The target is UPF0102 protein SAMN04489765_1900, from Tsukamurella.

Target sequence: MGNNETGRAGEDVVCDFLTDRGWTVLERNWRFSGGGLRGELDVIARAPDGLLAIVEVKTRTGRAFGSGFEAVTPRKVAQLRALTSRWLAETEGAFARVRIDVASVFTPPGGPVTLEYRAGVA

Starting minibinder sequence: MEKYKVAVTHKGQEYPFEIPKDQTRDIEFTITAADGSTGLVEFSAKERTADVTLEDGVLFRTFLN

Predicted structure:
């Protein structure tokens, strides 16, 4: 299983989790490059109450990576906010509340898949 | 009876709980860490998942199958 396939498996877990809880997934892997801005939004979803969440997805396997949850850096938050503004400018629709969330998916070989979800990291 | 023995760990606190492997109904219950902090466990029999929501709003989902 390559890193790209592992990443999509983790994103599938997050999107299934969100839809199970009544969210609508609007976009996956939205990429932008232009005007000195470049990057990707992993998952863009709308909560049942209308909140728009940009969900950064981190996927880990059973390899010897560090344990625990890592916060998204201020630099990454700034990038995500800039990309979100671009997405909003290109999207028909109005969203009054926008939030950045982080989801960590642990997919150890043979062990249970675990998702950790943190709302409102920014 | 056989049980899944599950734990989530957050900020150095472990939150252990158990779900019977033959659990056929949705259930929810409160769990408590050693420091007195609490979490809510919600088990979905359909999805075979245990969701744990902690006091600070962090949510864990463990897939049990």

All structures and binding effects described here are computed predictions, not measurements.

## Variant 1: lysine in place of Glu47

All told, the variant with lysine in place of Glu47 is predicted to bind much more strongly than the starting design. The glutamate, in a binder loop, sits near the like charge of Asp20 on a target helix. Lysine rests against that aspartate and forms a salt bridge, so the gain probably comes from turning repulsion into attraction. Nearby, binder Leu59 now touches target Arg21, and binder Arg61 is no longer close to that positive charge. This variant becomes the template, the best design so far, on which new mutations are made.

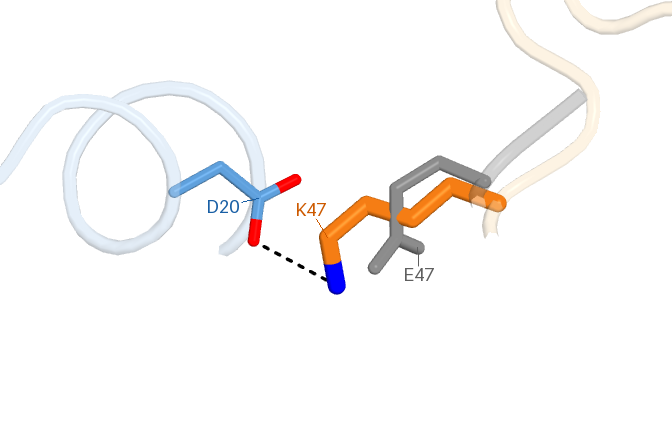
Lysine in place of Glu47 beside target Asp20, with the old side chain gray, the new one orange and the target residue blue. Each close-up shows one of several predicted models, with close polar atoms joined by dashes; the text goes by what most predictions agree on, which may be fewer bonds.

## Variant 2: proline in place of Asp51

Proline in place of Asp51, modelled against the target: a large loss in affinity. The aspartate, on binder strand 5, forms a salt bridge with target Arg21, whereas the proline variant has no reliably placed complex. Proline removes the charge and may also distort the strand. The template keeps Asp51.

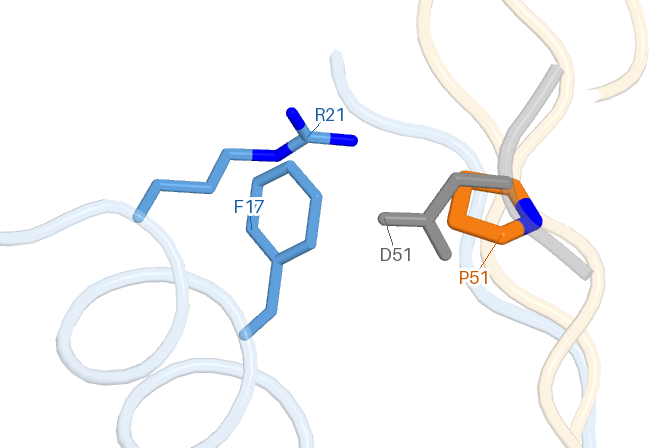
Proline in place of Asp51, with target Phe17 and Arg21.

## Variant 3: isoleucine in place of Leu59

Predicted binding with isoleucine in place of Leu59 moves upward relative to the template. On binder strand 6, leucine touches target Phe17, Arg21 and Tyr117. Isoleucine confines its packing to Phe17 and keeps the backbone hydrogen bond to Tyr117. The contacts alone do not explain the gain, though beta-branched residues generally suit strands. The mutation is carried forward.

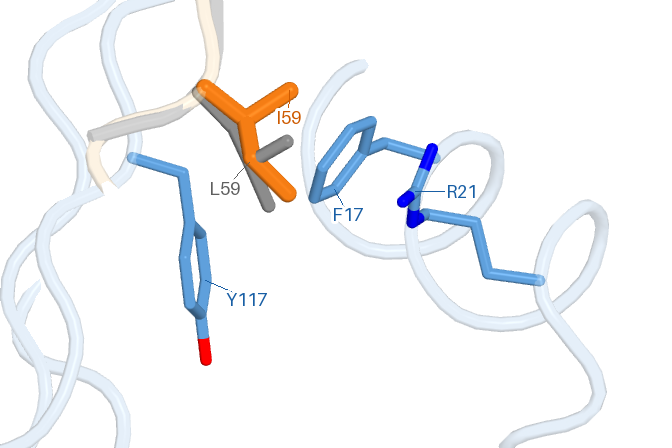
Isoleucine in place of Leu59, with target Phe17, Arg21 and Tyr117.

## Variant 4: tyrosine in place of Arg61

The variant with tyrosine in place of Arg61 is expected to bind far less avidly than the template. This strand 6 arginine lies against target Phe17 and Leu115, pairs its backbone with Leu115, and forms a salt bridge with target Asp20. With tyrosine the binder's placement is uncertain, perhaps because a bulky, neutral ring cannot stand in for a flexible, charged chain. Arg61 stays.

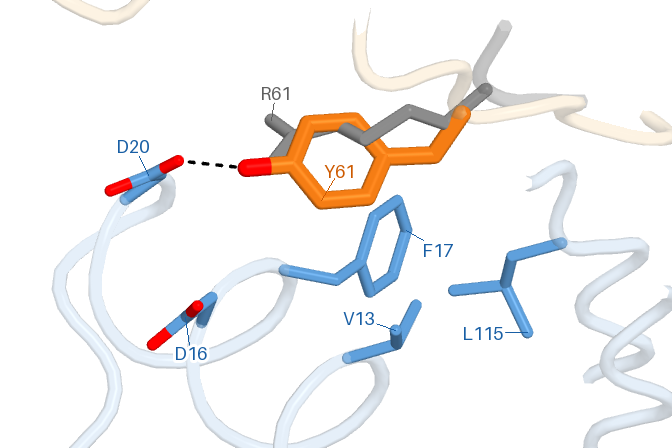
Tyrosine in place of Arg61, with target Val13, Asp16, Phe17, Asp20 and Leu115.

## Variant 5: phenylalanine in place of Ile59

With phenylalanine in place of Ile59, the binder is predicted to bind much more loosely. The ring keeps the contact with target Phe17 and reaches target Arg21, while the backbone bond to target Tyr117 persists. Binder Thr62 also meets Pro112 in a target loop. These added contacts do not account for the loss; the ring may simply fit the space poorly. The template retains Ile59.

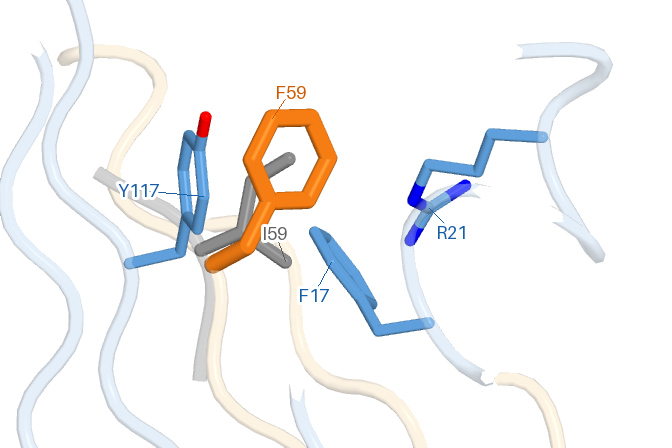
Phenylalanine in place of Ile59, with target Phe17, Arg21 and Tyr117.

## Variant 6: valine in place of Arg61

All told, the variant with valine in place of Arg61 binds far more weakly in the prediction. No dependable bound arrangement emerges. Valine suits a strand, but presumably lacks the reach and charge that let arginine both cover target Phe17 and Leu115 and engage target Asp20. The mutation is dropped.

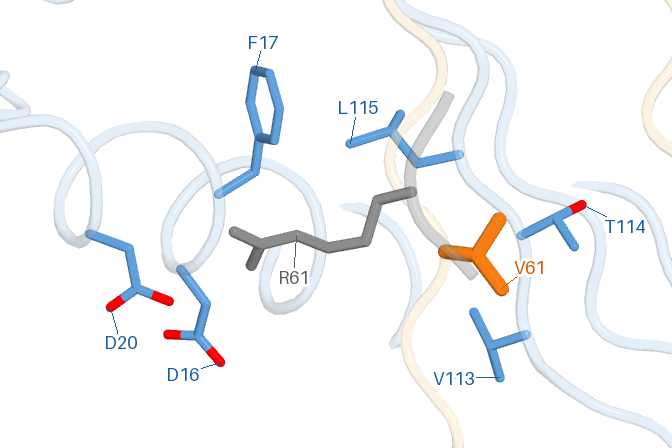
Valine in place of Arg61, with target residues including Phe17, Asp20 and Leu115.

## Variant 7: threonine in place of Asp51

Threonine in place of Asp51, assessed against the target: a loss in predicted affinity. The salt bridge with target Arg21 gives way to a glancing contact. Since threonine is comfortable in strands, the result points to the missing negative charge more than to backbone strain. Asp51 stays.

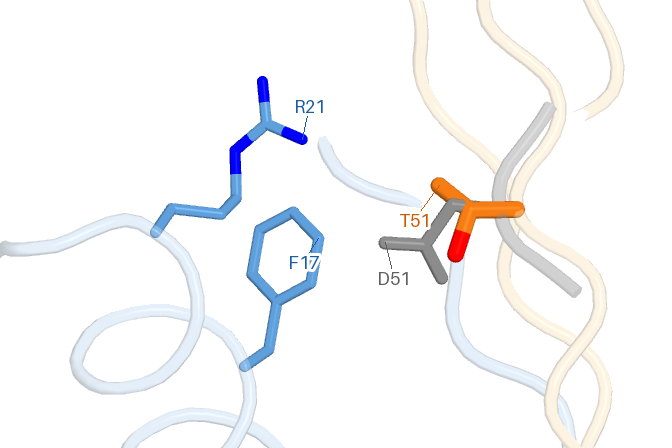
Threonine in place of Asp51, with target Phe17 and Arg21.

## Variant 8: asparagine in place of Ile59

Modelled binding with asparagine in place of Ile59 moves sharply downward from the template. Asparagine still touches target Phe17 and keeps the backbone bond to target Tyr117, but a polar amide is probably a poor partner for the Phe17 ring. Binder Arg61 also comes near the like charge of target Arg21, which may add to the cost. The template is unchanged.

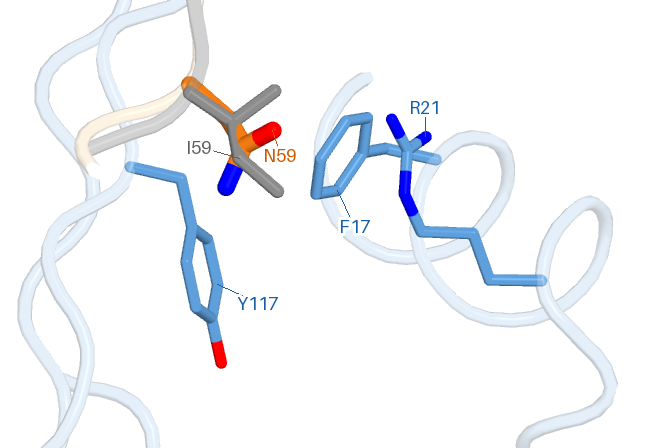
Asparagine in place of Ile59, with target Phe17, Arg21 and Tyr117.

## Variant 9: lysine in place of Arg61

The variant with lysine in place of Arg61 is expected to bind much less avidly than the template. Lysine preserves the packing against target Phe17 and Leu115, along with the backbone bond. However, it loses the salt bridge to target Asp20, and its charge sits near target Arg21. Positive charge alone seems insufficient, and arginine's longer reach and broad guanidinium group may be what place it usefully. Arg61 is kept.

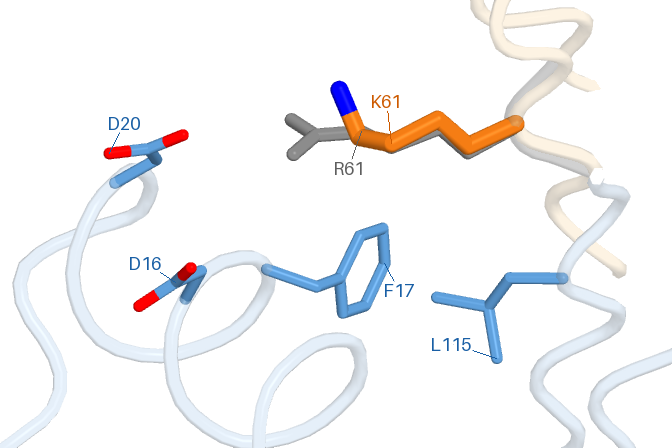
Lysine in place of Arg61, with target Asp16, Phe17, Asp20 and Leu115.

## Variant 10: aspartate in place of Ser44

With aspartate in place of Ser44, the binder is predicted to bind about as before. Neither residue at this strand 4 position makes a lasting contact with the target, which probably explains why the added charge matters little. The template keeps serine.

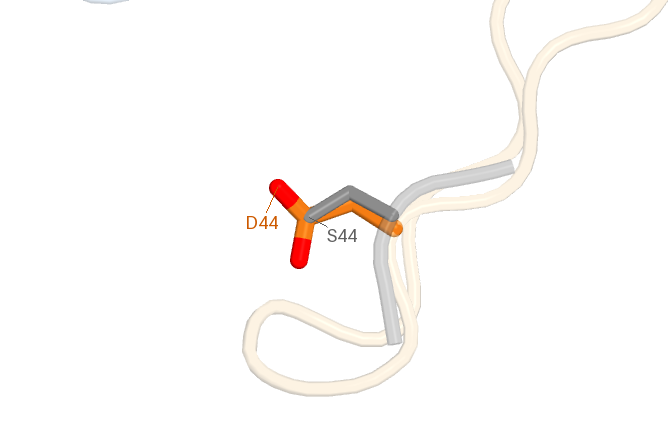
Aspartate in place of Ser44, with no target residue near enough to be drawn.

## Variant 11: arginine in place of Lys47

All told, the variant with arginine in place of Lys47 shows essentially no difference in computed binding. Both loop side chains lean on target Asp20 and form a salt bridge with it, suggesting that this position, unlike binder position 61, accepts either positive group. Lys47 remains.

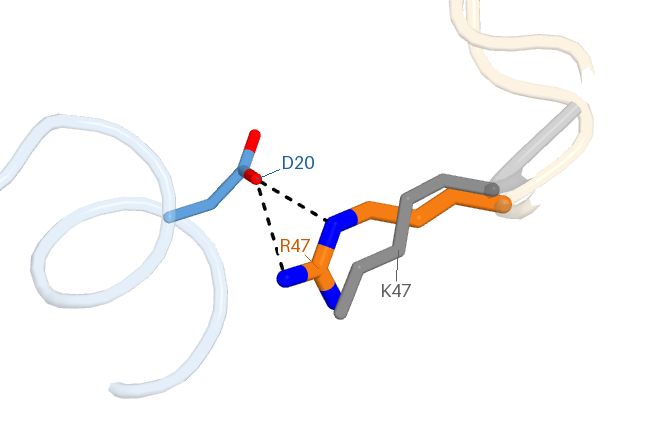
Arginine in place of Lys47, with target Asp20.

## Variant 12: leucine in place of Arg61

Leucine in place of Arg61, modelled against the target: a steep loss in affinity. The complex is too uncertain for new contacts to be read. Leucine could in principle supply nonpolar surface for target Phe17 and Leu115, but it cannot reproduce arginine's salt bridge with target Asp20. The mutation is set aside.

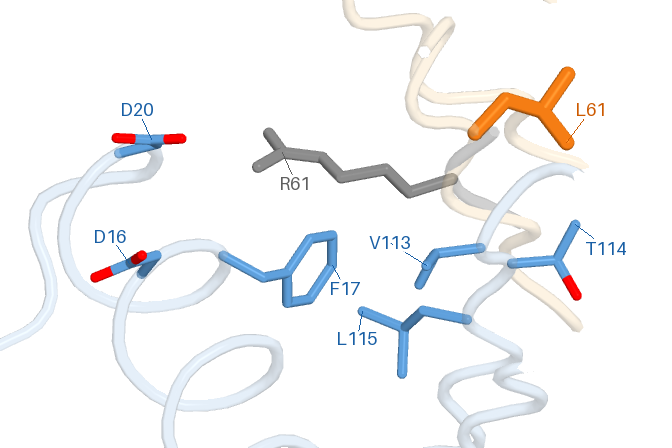
Leucine in place of Arg61, laid onto the earlier design's pose, with target residues including Phe17, Asp20 and Leu115.

## Variant 13: methionine in place of Phe63

Computed binding with methionine in place of Phe63 moves upward relative to the template. Both residues, on strand 6, nestle against Val13 in a target helix and Val113 in a target loop, and both form a backbone hydrogen bond with Val113. The unchanged contacts leave the gain unexplained, although flexible methionine may fit the valines more easily than a rigid ring. Met63 joins the template.

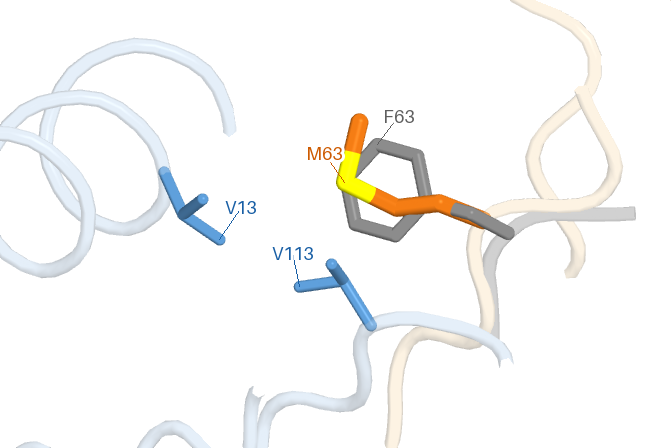
Methionine in place of Phe63, with target Val13 and Val113.

## Variant 14: valine in place of Met63

The variant with valine in place of Met63 is expected to bind about as well as the template. The shorter side chain loses touch with target Val13, while the packing and backbone bond with target Val113 remain. Either the Val13 contact contributes little, or valine's preference for strands offsets its loss. Met63 stays.

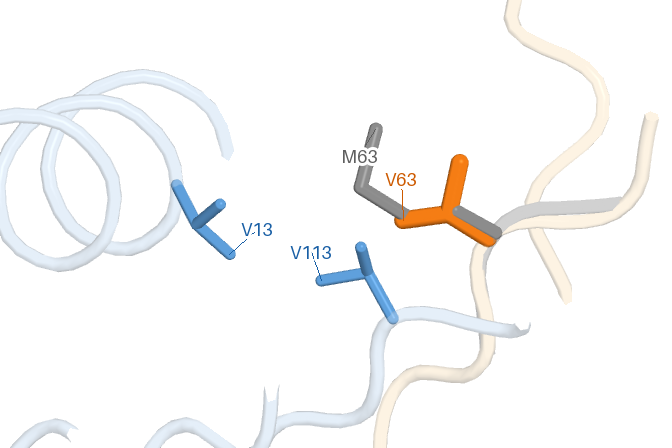
Valine in place of Met63, with target Val13 and Val113.

## Variant 15: alanine in place of Asp51

With alanine in place of Asp51, the binder is predicted to bind far more loosely. Alanine cannot form the salt bridge with target Arg21, and the binder finds no convincing position on the target. Together with proline and threonine, this suggests that the carboxylate is an anchor. The template keeps Asp51.

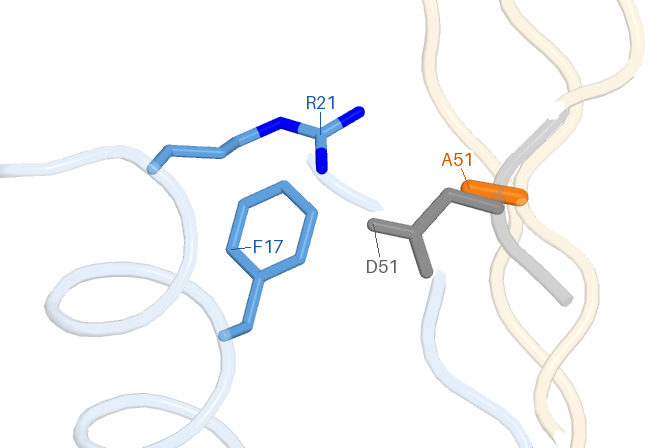
Alanine in place of Asp51, with target Phe17 and Arg21.

## Variant 16: tyrosine in place of Phe60

All told, the variant with tyrosine in place of Phe60 is predicted to bind much like the template. The strand 6 ring still lies against Glu116 on a target strand, and tyrosine adds a hydrogen bond to it. Binder Glu42 gains a salt bridge with target Arg21, while binder Val58 loses contact with Glu116. These shifts may cancel, or the new polar bonds may merely replace bonds to water. Phe60 is retained.

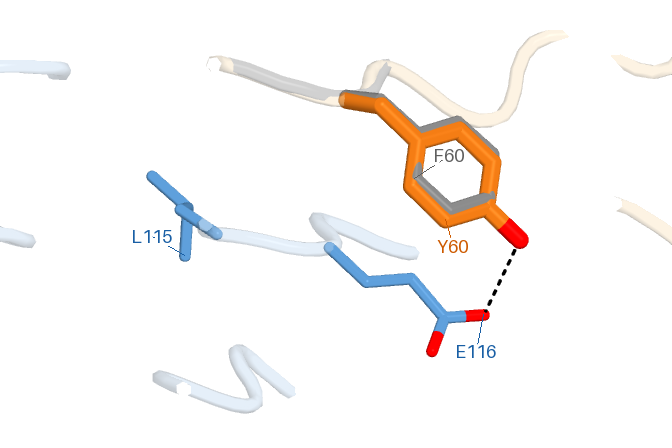
Tyrosine in place of Phe60, with target Leu115 and Glu116.

## Variant 17: serine in place of Arg61

Serine in place of Arg61, assessed against the target: a large loss in predicted affinity. Serine still touches target Phe17 and Leu115 and keeps the backbone bond, but the salt bridge with target Asp20 disappears, as does binder Thr62's contact with target Thr114. As with lysine, losing that bridge is a plausible cause. The mutation is not carried forward.

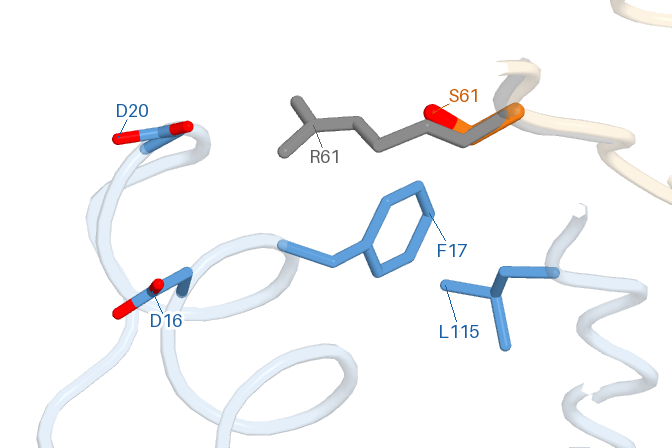
Serine in place of Arg61, with target Asp16, Phe17, Asp20 and Leu115.

## The resulting design

The best design overall is variant 13, with lysine in place of Glu47, isoleucine in place of Leu59 and methionine in place of Phe63. It is predicted to bind far more strongly than the start, through a confidently modelled interface.

Final sequence: MEKYKVAVTHKGQEYPFEIPKDQTRDIEFTITAADGSTGLVEFSAKKRTADVTLEDGVIFRTMLN

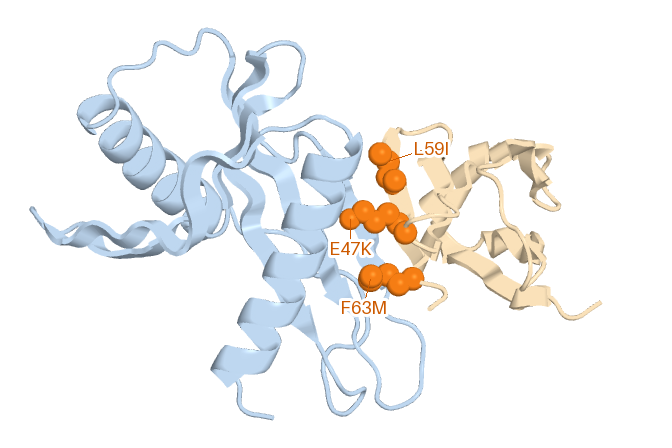
The whole final complex, with the target pale blue, the binder pale orange and the side chains that differ from the start as orange spheres.

The predictions favor a binder whose strand 6 pairs with the target backbone, joining binder positions 59, 61 and 63 to target Tyr117, Leu115 and Val113. Position 59 does best with a compact, beta-branched hydrophobic residue against target Phe17: isoleucine beats leucine, while phenylalanine and asparagine fare much worse than isoleucine. Position 63 prefers methionine to phenylalanine, with valine serving about as well as methionine. Binder Val58, Phe60 and Thr62 add packing along the target strand, and tyrosine is tolerated at position 60.

The predictions also favor matching the charges on the target helix. Target Asp20 calls for lysine or arginine at binder position 47 and specifically arginine at 61, while target Arg21 calls for aspartate at 51. The changes to avoid are a negative charge at 47, a neutral residue at 51 and any of the tested replacements for Arg61, even lysine.